# Varying a minibinder against a peptidase C51 domain-containing protein

The target was a peptidase C51 domain-containing protein from Gammaproteobacteria.

Target sequence: MIYDVPSVDHSMIHPPSQQVVIPYREMPKPPSVAGIDVDKFSQKLAKRASYRSSSQCAKFVRIALQSAGAKIVQHPVAASDWGGTLKQIGYQQITPDFNNPQPGDIYIIHRTKKHRYGHIAGFTGSQWVSDYKQRSYDVYKDPNVTYSYYRLAPQYPQA

Starting binder sequence: MDEDQRAQNRLQAMLDSVDAMEEILEENGLGSGEAKAIYKRLEKISFFIMEEMQKNQEAIKKQ

The two are predicted to dock like this:
Amino acid sequence: MIYDVPSVDHSMIHPPSQQVVIPYREMPKPPSVAGIDVDKFSQKLAKRASYRSSSQCAKFVRIALQSAGAKIVQHPVAASDWGGTLKQIGYQQITPDFNNPQPGDIYIIHRTKKHRYGHIAGFTGSQWVSDYKQRSYDVYKDPNVTYSYYRLAPQYPQA
Amino acid sequence: MDEDQRAQNRLQAMLDSVDAMEEILEENGLGSGEAKAIYKRLEKISFFIMEEMQKNQEAIKKQ
């Protein structure tokens, strides 16, 4: 079974729900002391997501995180289980901030009866991207799903 | 280390190898039909590995 099969129409245009694009350059870029470079994460994620859905959202986010410097040796397969791995590499779980996403933010839609593995996507500064470039975060079109939302903790050098 | 964890480690090593081959193809471009065909096969292998990893991870949880 494909690991993260959002609905078979995830390449289709979804109605936007509450998506606010925040200018990427208004935020100072933190130093990359924790080994995760948000610009590299965003670039890799956008580069790989140019094709049709392959139902491999967790793999694509993982590859982008690794290309950005994340140290991931063991990881879960299902997107729904990724919360602990994100915390281990420096992410903090926060209240979902879909109205004001920041580059590098990651969210998870937890598994449902229809979507056994859940969904995971990262914000590039302009859109949510998984194994495809998403129109909005609400790719399951289901008001009863559970979201978990993660933001990379500030990364500053220690003197 | 029990047998299920050793199997998981082997599956992870295979996945890492597939990831590396995909990266090489992406860096050199997927312009040729041959490169695209190889990439498609690697994606299928990756999918099978991840399915086995999921089954094995569930077996480990039952210990």

All structures and binding effects described here were computed, and none was measured in an experiment.

## Round 1: E22W

Binder E22, on helix 1, formed salt bridges with target R48 and K59. With tryptophan in its place, predicted binding was far weaker. The variant had no reliable placement on the target, probably because a bulky, neutral ring could not pair with those positive charges.

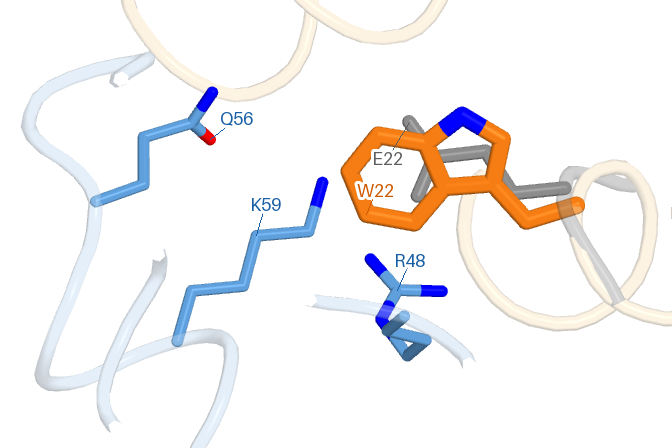
E22W laid onto the parent's pose, with the old side chain gray, the new one orange and target R48, Q56 and K59 blue. These views use one predicted model apiece and draw its polar contacts as dashes; a bond that most other predictions lack is treated as absent in the text.

## Round 2: E22I

Isoleucine replaced the same glutamate between target R48 and K59. This variant scored far below the parent sequence, and its binding position was uncertain. That a much smaller hydrophobic residue also fared poorly pointed to lost charge more than bulk.

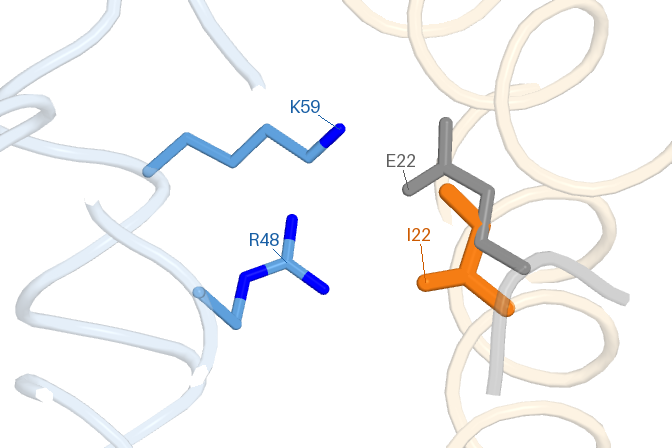
E22I beside target R48 and K59.

## Round 3: D4L and M50E

Binder D4, on helix 1, had no lasting target contact, while M50, on helix 2, lay against target K59 and V77. The double mutation came out ahead in the prediction and became the parent sequence.

L4 made no steady contact either, and E50 still touched target V77. Glutamate may have suited the positive surroundings of target K59 and R62, but neither mutation was tested alone.

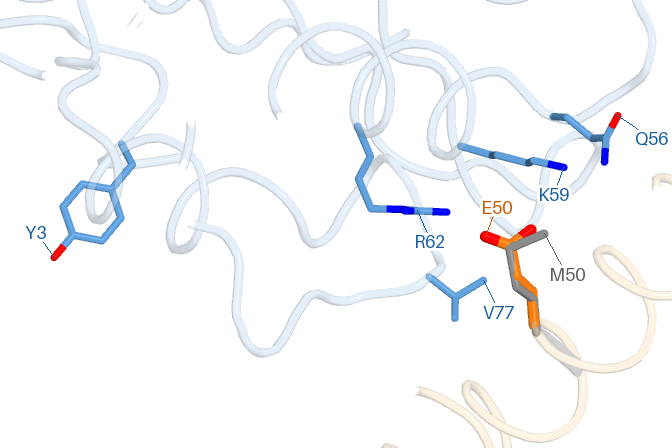
M50E with target Y3, Q56, K59, R62 and V77.

## Round 4: S46M and Q54D

On helix 2, binder S46 hydrogen-bonded to target K59, and Q54 rested against target V77 and Y117. Changing them together was predicted to be very damaging. No dependable complex emerged. Methionine removed a hydroxyl and aspartate put charge beside a largely nonpolar patch, so either could have been responsible.

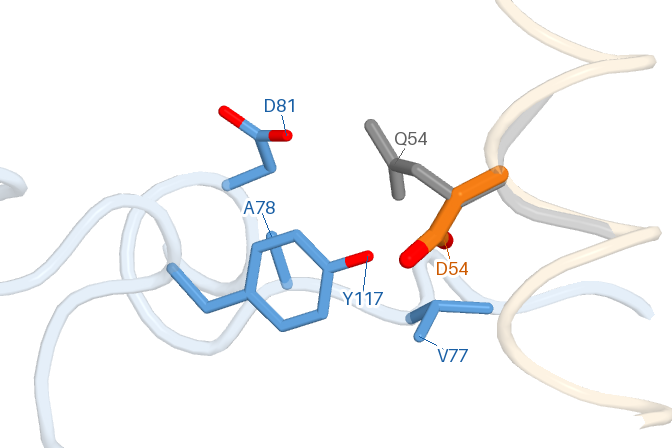
Q54D laid onto the parent's pose, with target V77, A78, D81 and Y117.

## Round 5: E26Y and Y39K

Binder E26, on helix 1, made salt bridges with target K44 and R48, and Y39, on helix 2, hydrogen-bonded to that arginine. The pair came out behind in the prediction.

Y26 still leaned on target R48 but could not keep the salt bridges, and K39 found no regular partner. Removing an acid and adding a base probably suited this positive surface poorly.

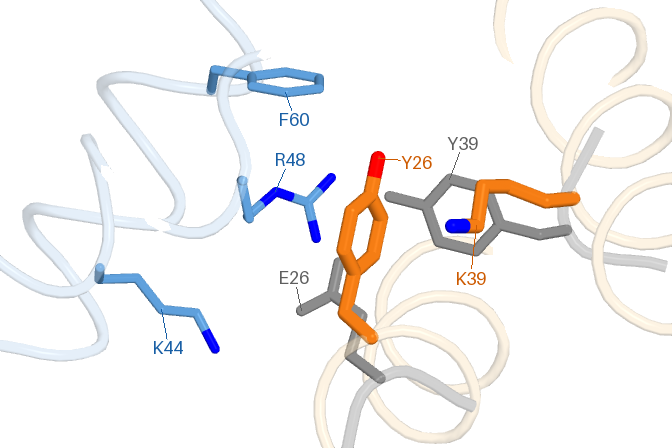
E26Y and Y39K with target K44, R48 and F60.

## Round 6: E50W and E51M

On helix 2, binder E50 touched target V77, while E51 only grazed target Y117. Replacing them was computed to be highly unfavorable and left the binder without a convincing placement. Crowding by tryptophan and reduced negative charge were both plausible causes.

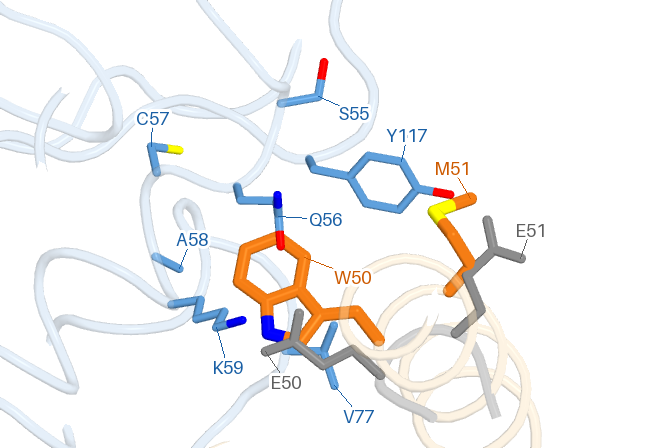
E50W and E51M amid target residues including Q56, K59, V77 and Y117.

## Round 7: Q54M

Methionine replaced binder Q54, which sat against target V77 and Y117. Predicted binding was weaker. M54 reached the same residues, so the contacts did not explain the loss.

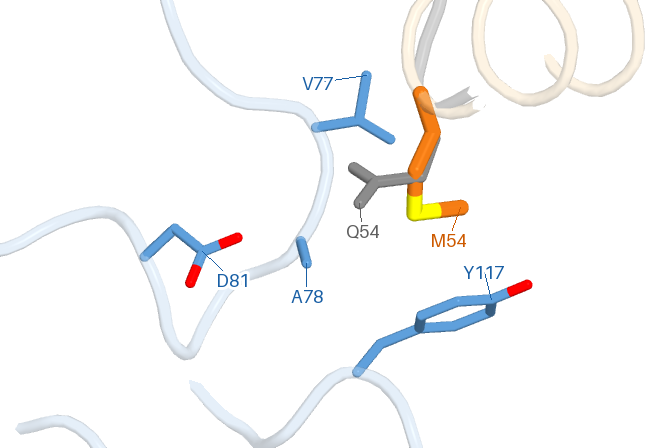
Q54M with target V77, A78, D81 and Y117.

## Round 8: Q12Y and A35F

Binder Q12, on helix 1, hydrogen-bonded to target H75, whereas A35, on helix 2, had no consistent partner. The variant scored far below the parent sequence. Its position on the target was unresolved. Tyrosine may have been unable to reproduce the glutamine's bonding geometry, though F35 could also have disturbed the binder's fold.

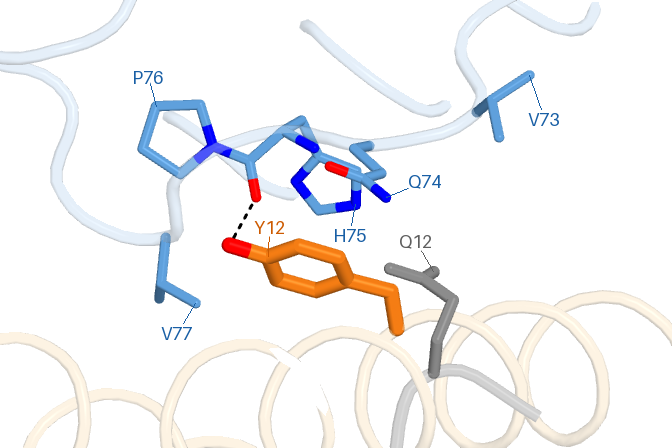
Q12Y beside the target loop from V73 to V77.

## Round 9: A7L

Binder A7, early in helix 1, made no sustained contact with the target. Leucine there was predicted to be advantageous, and A7L joined D4L and M50E in the parent sequence. L7 also stayed off the interface, leaving the gain unexplained by contacts, although an effect on the binder's own packing was possible.

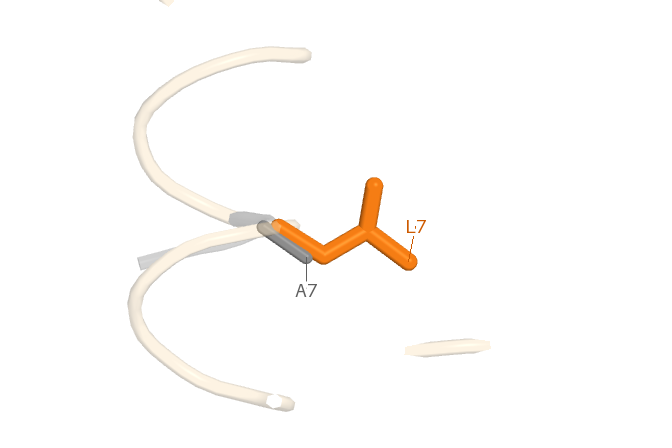
A7L, with no target residue near enough to be drawn.

## Round 10: E22S and Q57Y

Binder E22 paired with target R48 and K59, and Q57, on helix 2, hydrogen-bonded to the backbone of target H75. These mutations came out far behind in the prediction.

Neither new residue held a steady contact, and a salt bridge gained between binder E50 and target R62 did not compensate. The result fitted a need for charge at position 22, though Q57Y may have shared the blame.

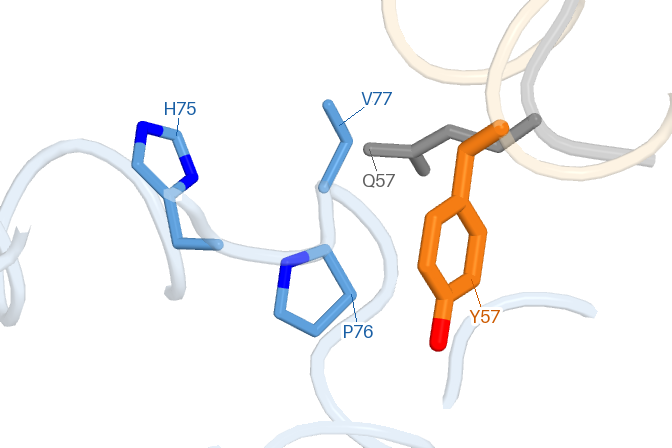
Q57Y with target H75, P76 and V77.

## Round 11: Q5E and Q12F

On helix 1, binder Q5 brushed target Q74, and Q12 bonded to target H75. Predicted binding fell sharply with the two mutations, and no trustworthy arrangement of the complex appeared. Phenylalanine lacked the amide for that hydrogen bond, a likely cost that could not be separated from Q5E.

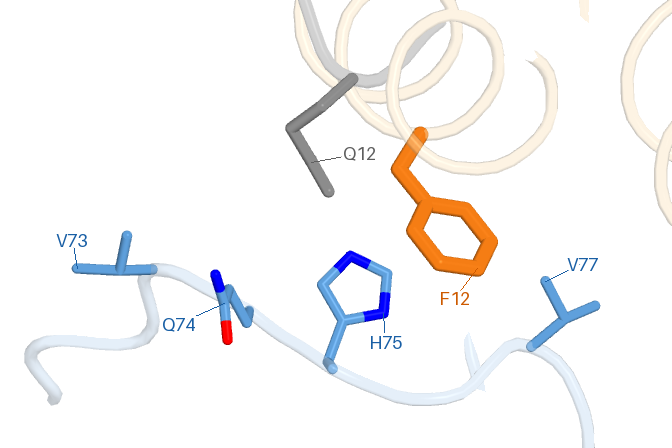
Q12F with target V73, Q74, H75 and V77.

## Round 12: D19W and E26W

These helix 1 acids formed salt bridges, binder D19 with target R62 and binder E26 with target K44 and R48. Turning them into tryptophans was computed to be strongly unfavorable.

W19 lay against target K59, R62 and H75, and W26 against target R48. The binder shifted, however: its E22 and E43 lost their bridges to target R48, and its Q12 traded the bond to target H75 for one to the V73 backbone. Aromatic packing apparently could not replace the charge pairing.

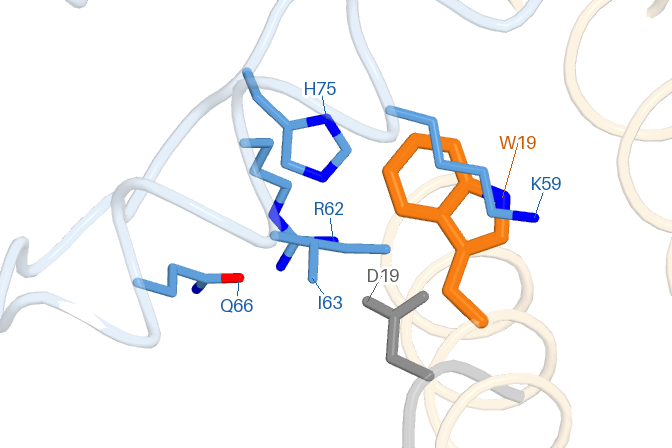
D19W with target K59, R62, I63, Q66 and H75.

## Round 13: E26Q

Glutamine kept the approximate shape of binder E26 but removed the charge facing target K44 and R48. The variant scored far below the parent sequence. Q26 only skimmed target R48 and the salt bridges were gone, strongly suggesting that the charge itself mattered.

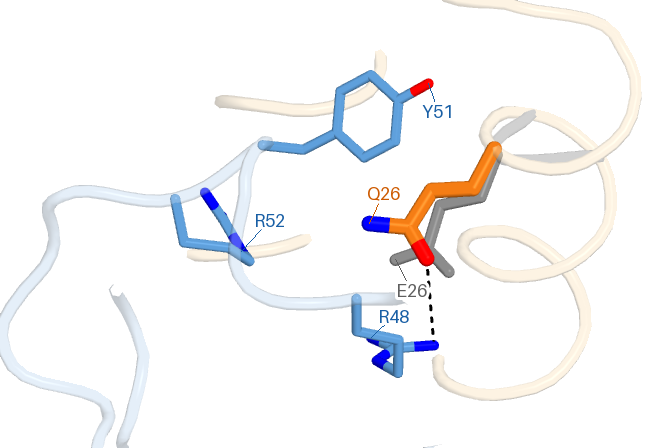
E26Q with the parent binder laid onto the new pose, beside target R48, Y51 and R52.

## Round 14: E43M and Q54F

On helix 2, binder E43 made salt bridges with target R48 and K59 and hydrogen bonds with target Q56. Binder Q54 touched target V77 and Y117. Predicted binding was stronger, and both mutations entered the parent sequence.

M43 gave up the salt bridges, kept a backbone hydrogen bond with target Q56 and settled against target F60. F54 contacted target A78 as well as V77 and Y117. Elsewhere, binder S46 gained a bond to target Q56 and binder Q57 met target P76, although binder E51 lost a bond to target Y117 and binder E58 approached the like-charged target D81. Better nonpolar packing probably outweighed the costs, but the credit belonged to the pair.

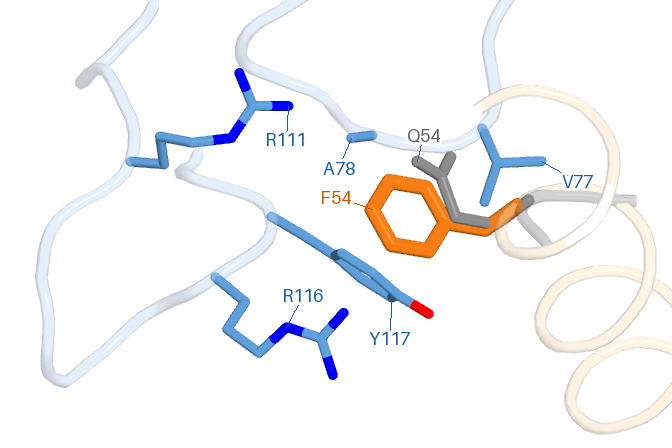
Q54F with target V77, A78, R111, R116 and Y117.

## Round 15: Q12R

Arginine replaced binder Q12, the hydrogen-bond partner of target H75. The mutation was predicted to be severely damaging. R12 lay along target Q74 and bonded to it and to the H75 backbone. The original bond may have been more valuable, or positive charge unwelcome near this basic surface.

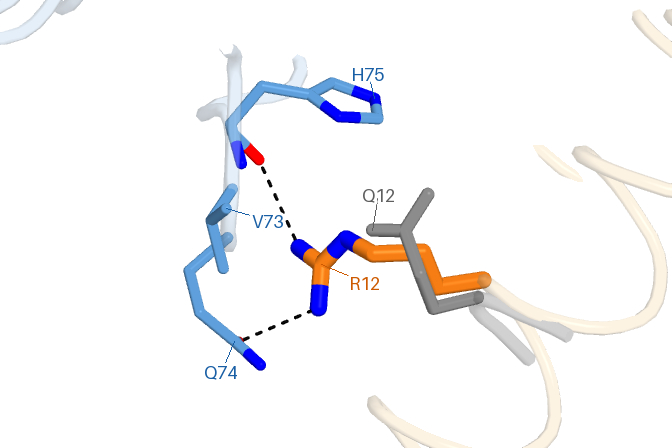
Q12R with target V73, Q74 and H75.

## Round 16: L15N

Binder L15, on helix 1, made only glancing contact with target R62 and H75. Asparagine was predicted to be tolerated, scoring about level with the parent sequence, and was not kept.

N15 remained just as peripheral, which probably explained the indifference. Binder E50 gained a salt bridge to target R62, while binder S46 lost its bond to target Q56.

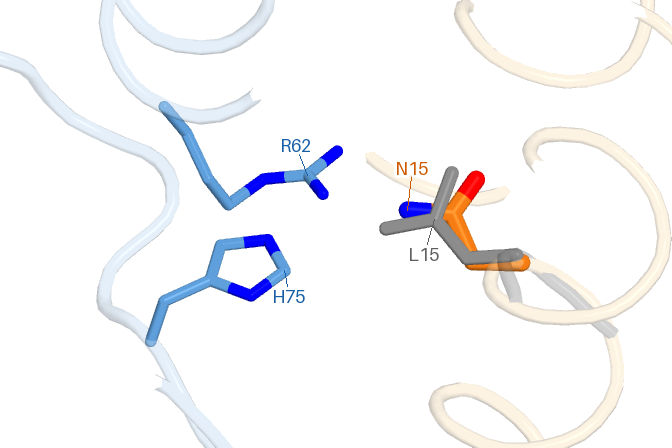
L15N with target R62 and H75.

## Round 17: E23K and E58D

Binder E23, on helix 1, formed a salt bridge with target K44, and E58, on helix 2, sat near the negative target D81. The variant came out behind in the prediction.

Neither new residue engaged the target steadily, and binder E50 and Q57 lost their packing against target V77 and P76, respectively. Reversing the charge at position 23 probably cost more than any relief of repulsion at 58.

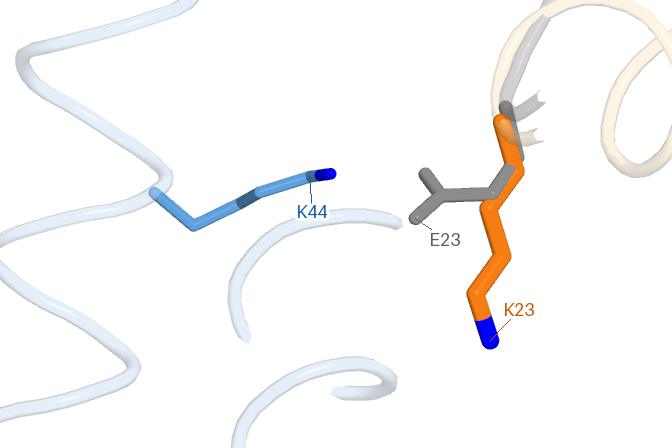
E23K with target K44.

## Round 18: E22H and F54I

Binder E22 bridged target R48 and K59, while F54 covered target V77, A78 and Y117. Predicted binding was far weaker after the two swaps, and the binder could not be placed with confidence. Histidine lacked the negative charge and isoleucine the broad ring, so either or both may have mattered.

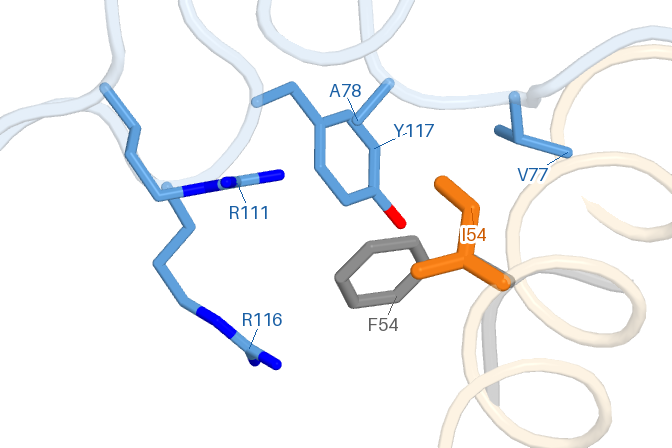
F54I laid onto the parent's pose, with target V77, A78, R111, R116 and Y117.

## What the predictions favored

The best design came from round 14. It carried D4L, A7L, E43M, M50E and Q54F, scored far above the start and had a confidently predicted interface.

Final binder sequence: MDELQRLQNRLQAMLDSVDAMEEILEENGLGSGEAKAIYKRLMKISFFIEEEMFKNQEAIKKQ

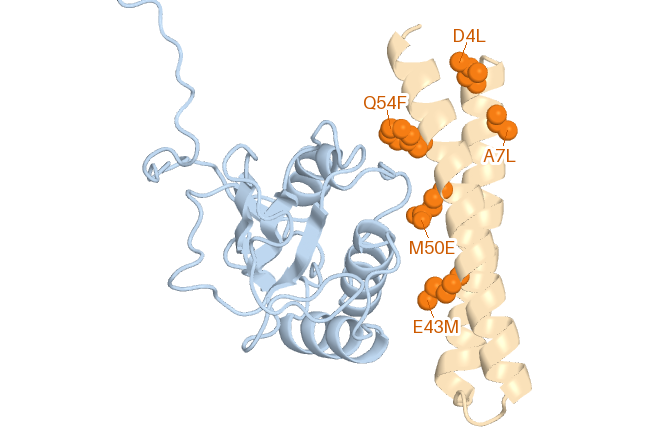
The final complex, with the target pale blue, the binder pale orange and side chains that differ from the start as orange spheres.

Above all, the predictions favored acids along helix 1: binder D19 facing target R62, E22 facing R48 and K59, E23 facing K44, and E26 facing K44 and R48. Single mutations made the case clearest at 22 and 26. They also supported glutamine at position 12, bonded to target H75.

On helix 2, the favored combination was methionine at 43 against target F60 with phenylalanine at 54 against target V77, A78 and Y117. Binder Y39, S46 and Q57 supplied hydrogen bonds, binder E50 touched target V77, and binder K61 paired with target D81, though none was tested alone. The leucines at 4 and 7 lay outside the interface.

The changes to avoid, by these predictions, were neutralizing or reversing the interface acids of helix 1, putting arginine or probably an aromatic ring at 12, and assuming that any hydrophobic side chain would do at 54.